Researcher: The target is a metallopeptidase family protein, possibly a single domain of it, with this sequence: MFPVSRERFEAAVMQAIEAIPAEFQPYLEDIHFLVADDSGLRLFGLYEGAGVLAETNLPPRITLFKDTHEHFAESWQELETQVRRTLEHEIGHHFQMGEQELPH
The starting binder is a nanobody, numbered straight along its chain: DVQLVESGGGLVQAGGSLGLSCAASGTTDGQIRMGWYRQAPGKQREMVATSTNDGSTTYADSAKGRFTISRDNAKNTVYLQMNSLKPEDTAVYYCNYKEVTRSWRLLEYWGQGTQVTVSS

This is the structural model for those sequences.
């Protein structure tokens, strides 16, 4: 377990978003990125949306769960790494809805 | 469900060595971290060493230089070699299994624990 402040966790999320390659950044502008403290289900993240190609009135949402990351990690480096992996995975749902690999 | 089979532990004199092993069965193809935690009487459980199936390892400061964690990915087994043991290493040692599933959920399992006693 590696507890962090909400602000520190949010900073790790923002850094991970900024690290996504520039060619993909325009496709992320419609996504609402959220932090939740407690999942109750031990989820790392959750994508809610219809994918990048869908036309809808509701913006896609990606939620990262702070408590699950804190339980998993034993250091700041492990927490940062897992936040990035979670983010990349959930962004993958936005692009692929189950088929294509994410850029790394 | 994941099952953990711990082995090793026992009584050893100060300065001696001891090996622990933990085998996981019923695992999936997720990102897996296995390791050892210990709890001495009246103390909180603390991390000793961890190994992830991608090859990364982490050690507590109290373990560095004396303990070595290793992993056999084919068997989903981790080993803890403990050298230069001290009376303060006396504790119950627990195997821990953490997995990031394909649905990006955390699964966690604990072993039953094995007693390590270091006498002076």
């Amino acid at each position: 377990m590696f507890p962090v402040s909400r602000e520190r966790f949010e900073a790790a999320v923002m850094q991970a978003i900024e690290a996504i390659p520039a060619e993909f950044q325009p496709y992320l502008e419609d996504i609402h990125f959220l932090v939740a403290d407690d999942s109750g289900l031990r989820l790392f993240g959750l994508y809610e949306g219809a994918g990048v190609l869908a036309e809808t009135n509701l913006p896609p949402r990606i939620t990262l769960f702070k408590d699950t990351h804190e339980h998993f990690a034993e250091s700041w480096q492990e927490l940062e790494t897992q936040v990035r992996r979670t983010l990349e995975h959930e962004i993958g749902h936005h692009f692929q809805m189950g088929e294509q690999e994410l850029p790394h | 469900d994941v099952q953990l089979v711990e082995s090793g532990g026992g009584l050893v004199q100060a300065g001696g060595s001891l090996g622990l092993s933990c085998a996981a069965s019923g695992t999936t193809d997720g990102q897996i971290r296995m390791g050892w935690y210990r709890q001495a009487p009246g103390k909180q459980r603390e991390m000793v060493a961890t190994s992830t199936n991608d090859g990364s390892t982490t050690y507590a400061d109290s373990a560095k230089g004396r303990f070595t964690i290793s992993r056999d990915n084919a068997k989903n087994t981790v080993y803890l070699q403990m050298n230069s043991l001290k009376p303060e290493d006396t504790a119950v040692y627990y195997c821990n299994y953490k997995e990031v599933t394909r649905s990006w959920r955390l699964l966690e399992y604990w072993g039953q624990g094995t007693q390590v006693t270091v006498s002076s």

Modeller: Every structure and every binding verdict here is computed, not measured, and any of them may be mistaken.

Researcher: The first design combines Arg33Asn in CDR1 with Leu106Glu in CDR3. In the reference, Arg33 packs against the target's Phe72, hydrogen-bonds to its backbone and forms a salt bridge with Glu78. Leu106 pairs backbone to backbone with the target's Arg42 and packs on Arg42, Phe44, Thr68, His71 and Phe72. Is binding better after these two replacements, or not?

Modeller: Not. It's predicted to be far worse, so the reference stays. The model finds no reliable placement for either new side chain. A likely reason is that glutamate brings a charge into a largely greasy contact, while asparagine gives up the positive charge facing Glu78. The two effects can't be separated here.

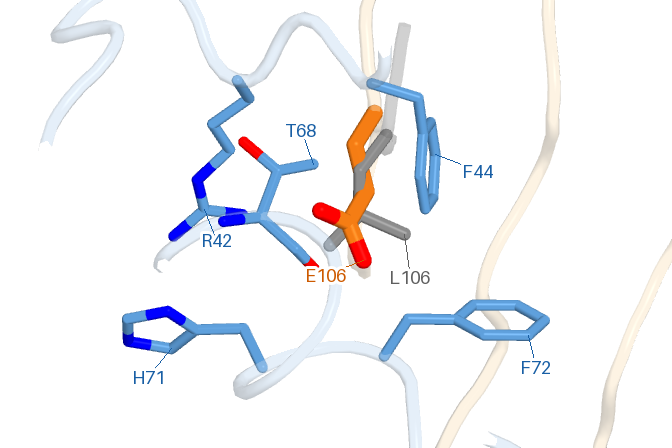
Leu106Glu laid onto the earlier design's pose, with the old side chain gray, the new one orange and the target's Arg42, Phe44, Thr68, His71 and Phe72 blue. Here and below, any dashes link polar atoms that lie close in one sampled model; the text follows the consensus of the predictions, so the two can differ.

Researcher: Next, Arg33Pro with Arg102Glu, which is in CDR3. Arg33 has the same contacts with Phe72 and Glu78, and Arg102 only grazes the target's His89. Tell me whether this variant gains or loses affinity for the target.

Modeller: It loses affinity, by the prediction, and the reference is kept. Neither new residue holds a lasting contact. Lys98 gains hydrogen bonds to the backbone of His71 and Phe72, but Gln31 and Asp54 let go of the target's Arg85, and Thr58 lets go of Glu78. Proline has no charge to offer Glu78, which probably matters, though the Arg102 replacement may contribute too.

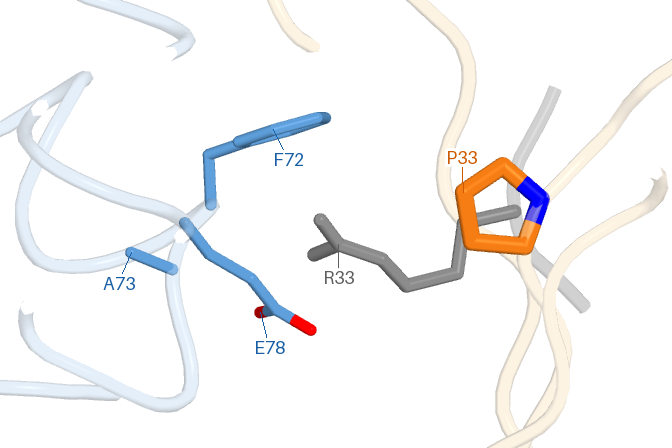
Arg33Pro, shown with the target's Phe72, Ala73 and Glu78.

Researcher: Now Gln31Leu in CDR1 together with Leu106Trp. Gln31 hydrogen-bonds to the target's Gln82 and Arg85, and Leu106 sits in the contact described before. Tag the variant: better, worse or tie.

Modeller: Worse, and by a large predicted margin; the reference is unchanged. Leu31 packs on Arg85 instead of hydrogen-bonding. Trp106 keeps the backbone pairing and most of the packing but loses Thr68, and nearby Glu108 loses its salt bridge with Arg42. Tryptophan is much bulkier than leucine, so crowding is a plausible cause, but the pair isn't split.

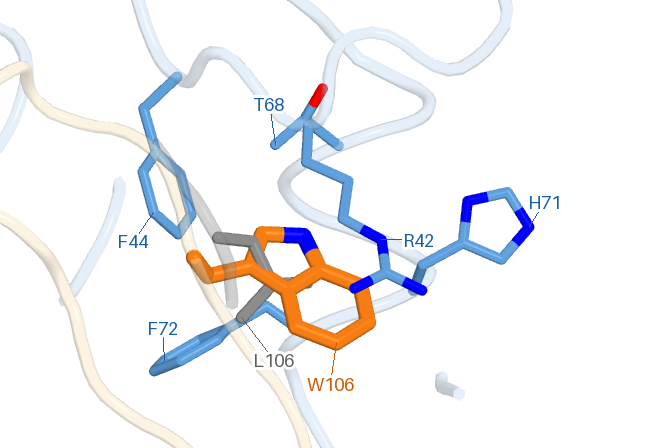
Leu106Trp, shown with the target's Arg42, Phe44, Thr68, His71 and Phe72.

Researcher: The next design carries Thr58Ser in CDR2 and Trp104Phe in CDR3. Thr58 hydrogen-bonds to the target's Glu78. Trp104 pairs backbone to backbone with Phe44, packs on Phe44, Arg85, Thr86 and His89, and hydrogen-bonds to His89. Explain how this changes binding.

Modeller: It's predicted to boost binding, and this design becomes the new reference. Ser58 now only brushes Glu78. Phe104 keeps the backbone pairing and all four packing partners, giving up just the hydrogen bond to His89. Phenylalanine is smaller but still aromatic, so it may fill the same space more easily. The contact list shows losses rather than gains, so it doesn't really explain the improvement, nor say which replacement brings it.

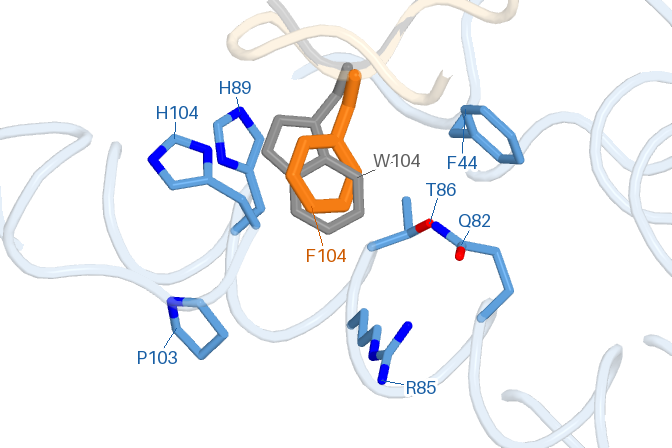
Trp104Phe, shown with the target's Phe44, Gln82, Arg85, Thr86, His89, Pro103 and His104.

Researcher: Leu106Ile, on its own. Leu106 still has its backbone pairing with Arg42 and its packing on Arg42, Phe44, Thr68, His71 and Phe72. Is binding better after it, or not?

Modeller: Not. The model puts it far worse, and the reference holds. Ile106 keeps the pairing and most of the packing but loses His71, and Glu108 stops packing on His71 as well. Isoleucine is as greasy as leucine and the same size, but branches differently, so shape seems to count here as well as greasiness.

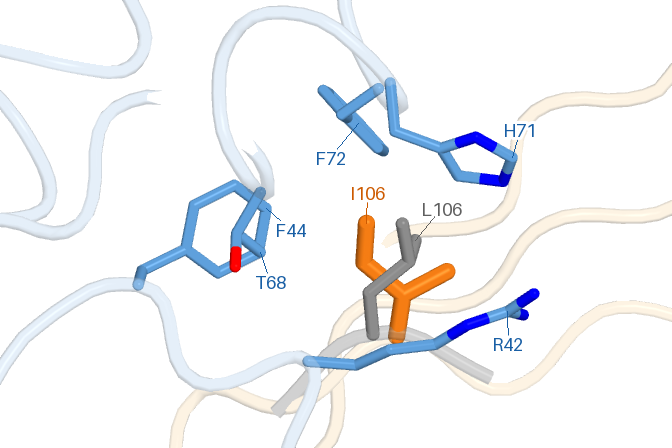
Leu106Ile, shown with the target's Arg42, Phe44, Thr68, His71 and Phe72.

Researcher: Phe104Arg, with Phe104 packed on Phe44, Arg85, Thr86 and His89 and paired through its backbone with Phe44. Does this variant gain or lose affinity for the target?

Modeller: Neither; predicted affinity is about the same, so the reference stays. Arg104 keeps the backbone pairing and packs on Phe44, Arg85 and His89. Its side chain adds hydrogen bonds to Gln82, both side chain and backbone, and to Thr86. Gln31 also picks up Phe72 and Gln82, while Tyr37 and Met47 in the framework come off Glu74. Arginine is long and polar, so it probably trades aromatic packing for hydrogen bonds at little net cost.

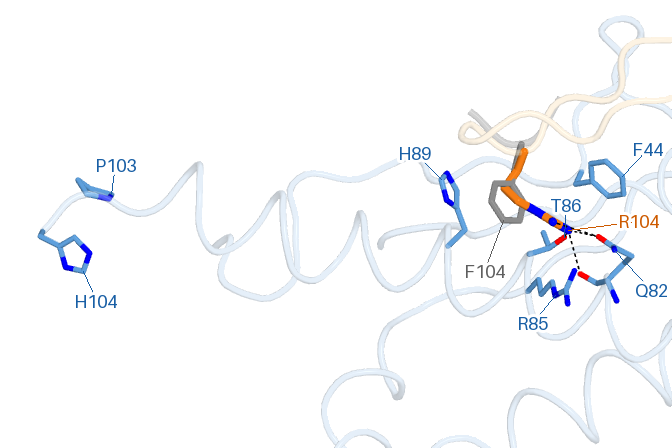
Phe104Arg, shown with the target's Phe44, Gln82, Arg85, Thr86, His89, Pro103 and His104.

Researcher: Lys98Arg in CDR3. Lys98 packs on the target's Phe72 and forms a salt bridge with Glu74. Better, worse or tie?

Modeller: Worse, as predicted, and the reference is kept. Arg98 makes the same two contacts, and the only listed loss is Arg105 coming off Leu43. The positive charge is preserved, so charge can't be the cause. The contacts don't explain this result.

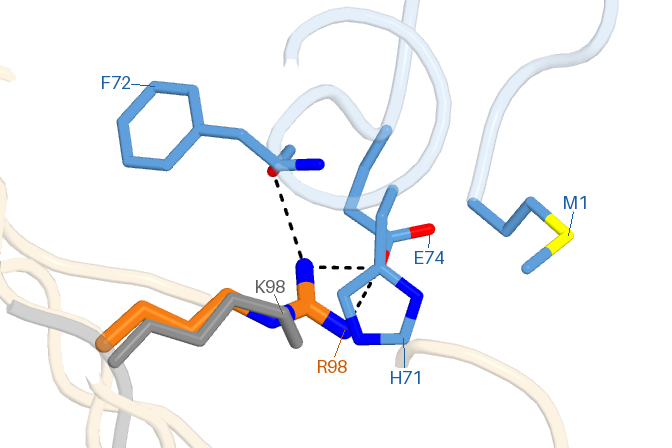
Lys98Arg, shown with the target's Met1, His71, Phe72 and Glu74.

Researcher: Ser58Gly joined with Leu106Ile. Ser58 merely brushes Glu78, and Leu106 has its usual pairing and packing. How does this change binding?

Modeller: It's expected to erode binding badly, so the reference remains. Neither new residue has a trustworthy position in the model. Leu106Ile alone already gives a far worse prediction, so it may account for much of this; what Ser58Gly adds is unclear.

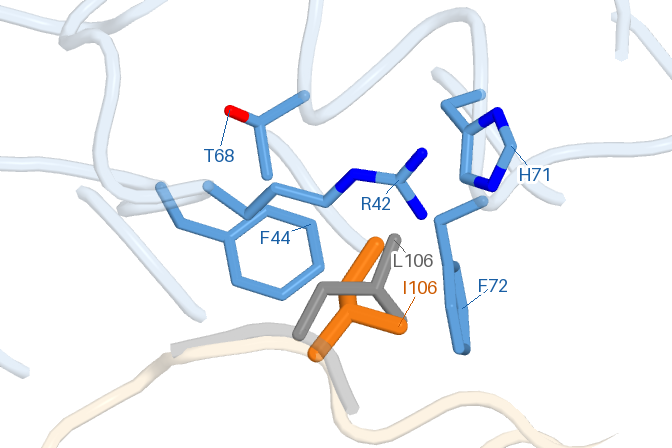
Leu106Ile from the paired design, shown with the target's Arg42, Phe44, Thr68, His71 and Phe72.

Researcher: Ser56Asn in CDR2. Ser56 has no lasting contact with the target. Is binding better after this replacement, or not?

Modeller: Better, yes, according to the prediction, and this is the new reference. Asn56 packs on the target's Glu78. Around it, Arg33 and Ser58 now pack on Glu74, while Tyr37 and Met47 leave it. Asparagine is larger than serine and still polar, which likely lets it reach Glu78 and sit comfortably beside an acid.

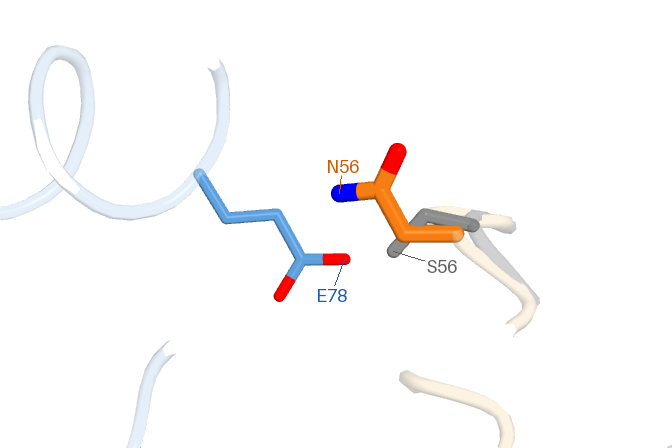
Ser56Asn, with the old binder laid onto the new pose beside the target's Glu78.

Researcher: Ser103Phe in CDR3. The binder's Ser103 just touches the target's His89. Does the variant gain or lose affinity?

Modeller: It loses affinity in the prediction, and the reference stands. Phe103 packs on the target's Pro103, so a contact is gained, yet the verdict is worse. Nothing in the contacts accounts for that; it's a reminder that an extra greasy contact needn't help.

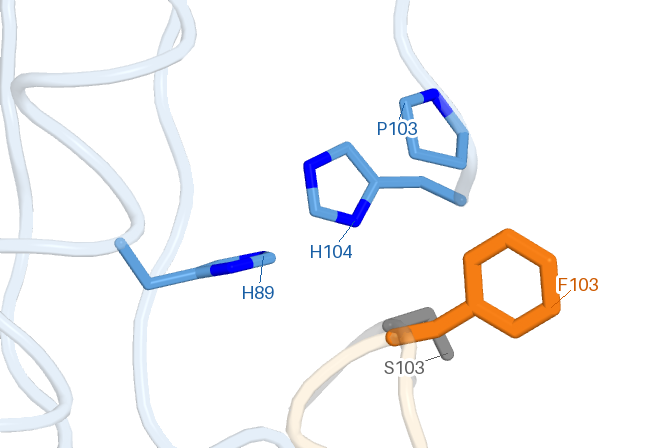
Ser103Phe, shown with the target's His89, Pro103 and His104.

Researcher: Glu108Ile, near the end of CDR3. Glu108 forms a salt bridge with the target's Arg42 and hydrogen-bonds to His71. Tag it better, worse or tie.

Modeller: Worse, with a large predicted drop; the reference is unchanged. Ile108 can only pack on Arg42, the modelled pose shifts, and Arg33 no longer packs on Phe72. Isoleucine has no negative charge to pair with Arg42, which is the likeliest reason.

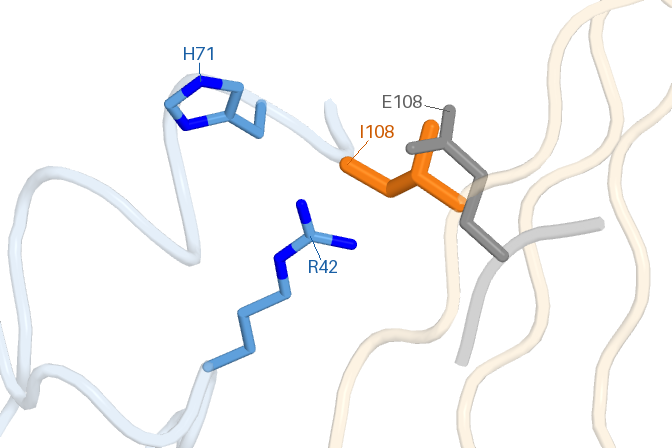
Glu108Ile, shown with the target's Arg42 and His71.

Researcher: Asn56Leu, at the position where asparagine packs on Glu78. What does it do to binding, briefly?

Modeller: It's predicted to weaken it, so Asn56 stays in the reference. Leu56 also packs on Glu78, and Ser58 even gains a hydrogen bond to that residue, but Arg33 loses its packing on Phe72. Leucine is about asparagine's size but greasy, so it is probably a poorer neighbour for a charged acid.

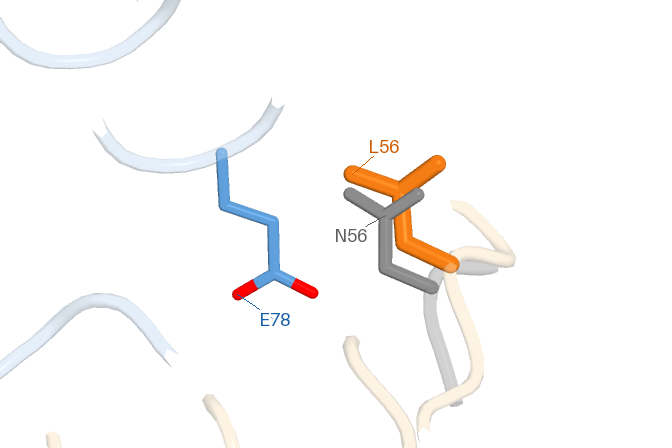
Asn56Leu, shown with the target's Glu78.

Researcher: Lys98Leu. In the current reference, Lys98 packs on His71 and Phe72. Is binding better with leucine there, or not?

Modeller: Not. It's far worse in the prediction, and the reference is kept. Leu98 holds Phe72 but loses His71. Ile32 gains Phe72, Met47 gains Glu74, and Arg33 swaps packing on Glu74 for a salt bridge. Against that, Gln31 loses its hydrogen bond to Arg85 and Ser58 comes off Glu74. Losing the positive charge near acidic Glu74 may hurt, but the Lys98Arg result says that charge alone isn't enough.

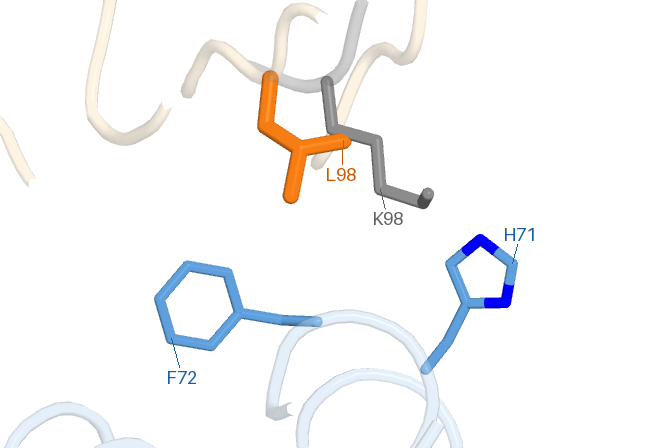
Lys98Leu, shown with the target's His71 and Phe72.

Researcher: Phe104Gln. Phe104 still pairs with Phe44 through its backbone and packs on Phe44, Arg85, Thr86 and His89. Does affinity go up or down?

Modeller: Down, the model predicts, and the reference holds. Gln104 keeps the backbone pairing but packs only on His89. The backbone of Arg102 gains a hydrogen bond to His89. Glutamine is polar and not aromatic, so it likely can't replace the packing, and unlike arginine here it shows no new side-chain hydrogen bonds in return.

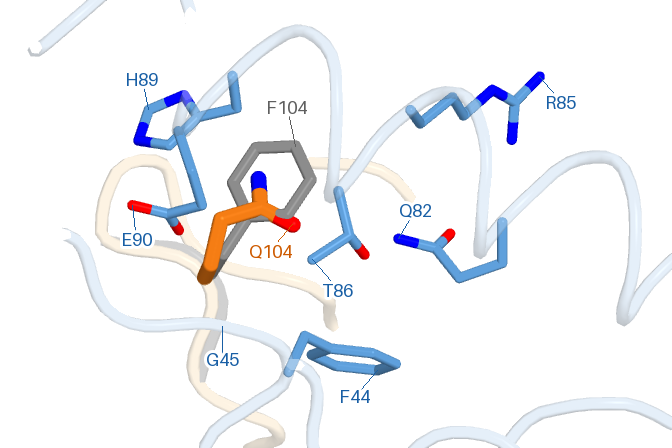
Phe104Gln, shown with the target's Phe44, Gly45, Gln82, Arg85, Thr86, His89 and Glu90.

Researcher: Phe104Gly, then, which strips that same side chain away altogether. Better, worse or tie?

Modeller: Worse, by the prediction; the reference stays. Only the backbone pairing with Phe44 survives. Glycine has no side chain to pack with, which suggests that the pairing can't carry this position by itself.

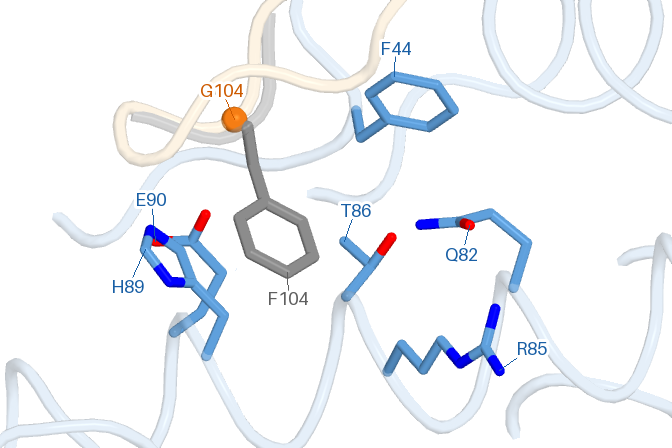
Phe104Gly, shown with the target's Phe44, Gln82, Arg85, Thr86, His89 and Glu90.

Researcher: Ser58Thr with Glu108Tyr. Ser58 packs on Glu74; Glu108 has its salt bridge with Arg42 and hydrogen bond to His71. Explain how the pair changes binding.

Modeller: It's predicted to damage binding severely, and the reference is kept. Thr58 hydrogen-bonds to Glu78, and Tyr108 both hydrogen-bonds to and packs on Arg42. Lys98 gains a salt bridge with Glu74 and a hydrogen bond to the backbone of His71, though it stops packing there, and Arg33 comes off Phe72 and Glu74. Tyrosine is neutral, so the lost charge pairing with Arg42 is a likely factor, in line with Glu108Ile, but Ser58Thr isn't tested alone.

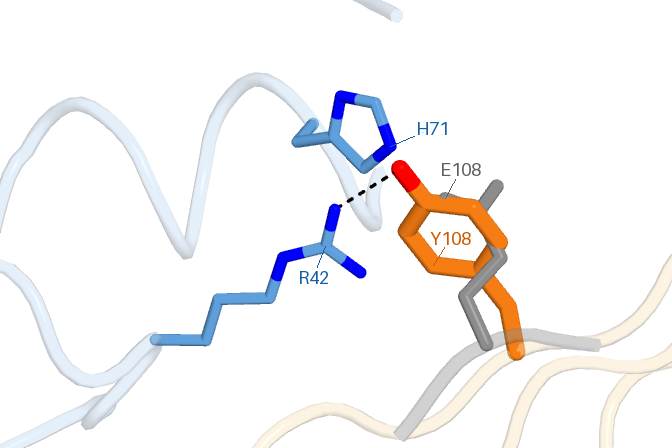
Glu108Tyr, shown with the target's Arg42 and His71.

Researcher: Gln31Leu again, this time with Asp54Glu in CDR2. Gln31 packs on Phe72 and hydrogen-bonds to Arg85; Asp54 forms a salt bridge with Arg85. Is binding better after these, or not?

Modeller: Better, yes, as predicted, and this design is the new reference. Leu31 keeps Phe72 and drops the hydrogen bond, while Glu54 keeps the salt bridge. Greasy leucine probably suits Phe72, and glutamate preserves the negative charge facing Arg85. Which replacement helps, or whether both do, is open.

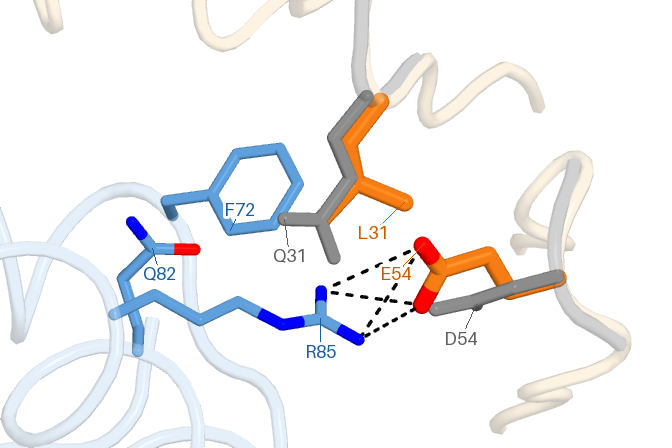
Gln31Leu and Asp54Glu, shown with the target's Phe72, Gln82 and Arg85.

Researcher: Arg105Ala in CDR3. Arg105 hydrogen-bonds to the backbone of the target's Leu41 and packs on Leu43. Does the variant gain or lose affinity?

Modeller: Neither; the prediction is about level, and the reference stays. Ala105 just skims Arg42, Leu43 and Phe44, and Val100 comes off Gln82. Alanine is small and uncharged, so Arg105's contacts seem to contribute little overall.

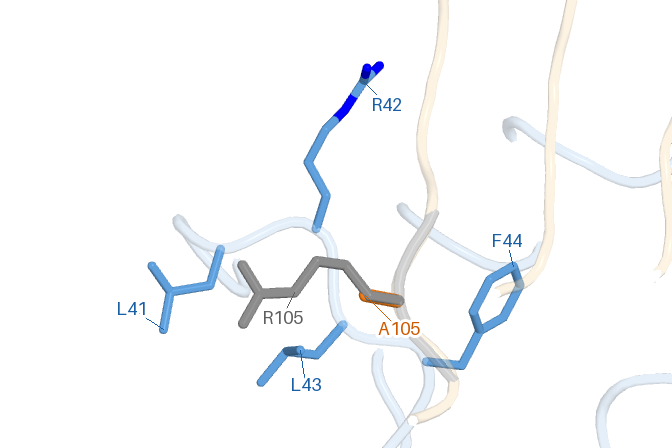
Arg105Ala, shown with the target's Leu41, Arg42, Leu43 and Phe44.

Researcher: Phe104Val together with Leu106Pro. Phe104 has its four packing partners, Leu106 packs on Phe44, Thr68, His71 and Phe72, and both pair through their backbones with the target. Better, worse or tie?

Modeller: Worse, and far so in the prediction, leaving the reference as it is. The model can't place either residue with confidence. Valine is smaller than phenylalanine and not aromatic, and proline lacks the backbone hydrogen that other residues can offer, so both may cost something; their shares are unknown.

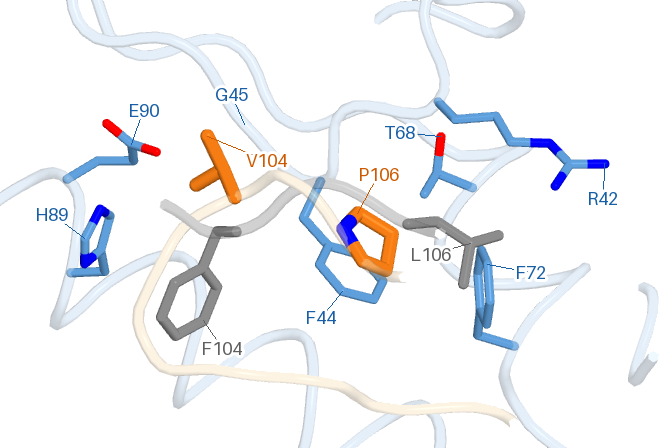
Phe104Val and Leu106Pro, shown with the target's Arg42, Phe44, Gly45, Thr68, Phe72, His89 and Glu90.

Researcher: Which design comes out on top, and how does it compare with the start?

Modeller: The one with Gln31Leu, Asp54Glu, Ser56Asn, Thr58Ser and Trp104Phe, predicted to bind far better than the starting nanobody: DVQLVESGGGLVQAGGSLGLSCAASGTTDGLIRMGWYRQAPGKQREMVATSTNEGNTSYADSAKGRFTISRDNAKNTVYLQMNSLKPEDTAVYYCNYKEVTRSFRLLEYWGQGTQVTVSS

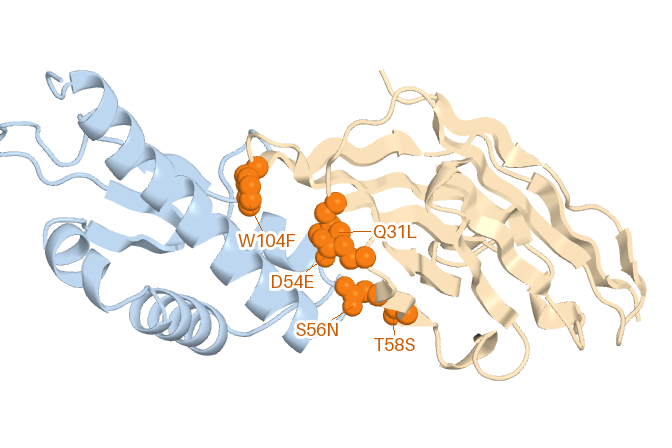
The whole final complex, with the target pale blue, the binder pale orange and the side chains that differ from the start as orange spheres.

Researcher: So what does this target want from a binder?

Modeller: The predictions favor a CDR3 that lies along the Arg42 to Phe44 loop and the helix residues beside it. Position 106 wants leucine: isoleucine alone is far worse, and glutamate, tryptophan and proline all fail in pairs. Position 108 wants a negative charge for Arg42; isoleucine alone is far worse, and tyrosine fares no better in its pair. Position 98 wants lysine itself, since arginine is worse and leucine much worse.

Position 104 favors a side chain with reach. Phenylalanine serves well and arginine matches it, while glutamine and glycine lose ground. Whether phenylalanine truly beats tryptophan is unsettled, because that replacement arrives with Thr58Ser.

In CDR2, asparagine at 56 is favored beside Glu78 over both serine and leucine. An acid at 54 faces Arg85, and leucine at 31 lies on Phe72; glutamate and leucine there are favored only as a pair. Arg33 bridges Phe72 and Glu78 and looks worth keeping, though it is only ever replaced alongside something else. Position 58 is never isolated either.

Position 105 tolerates alanine, so it may be a place to vary. What the predictions advise against is bulk at 103, a greasy side chain next to Glu78, loss of the charge facing Arg42, and any change to Leu106, even a subtle one.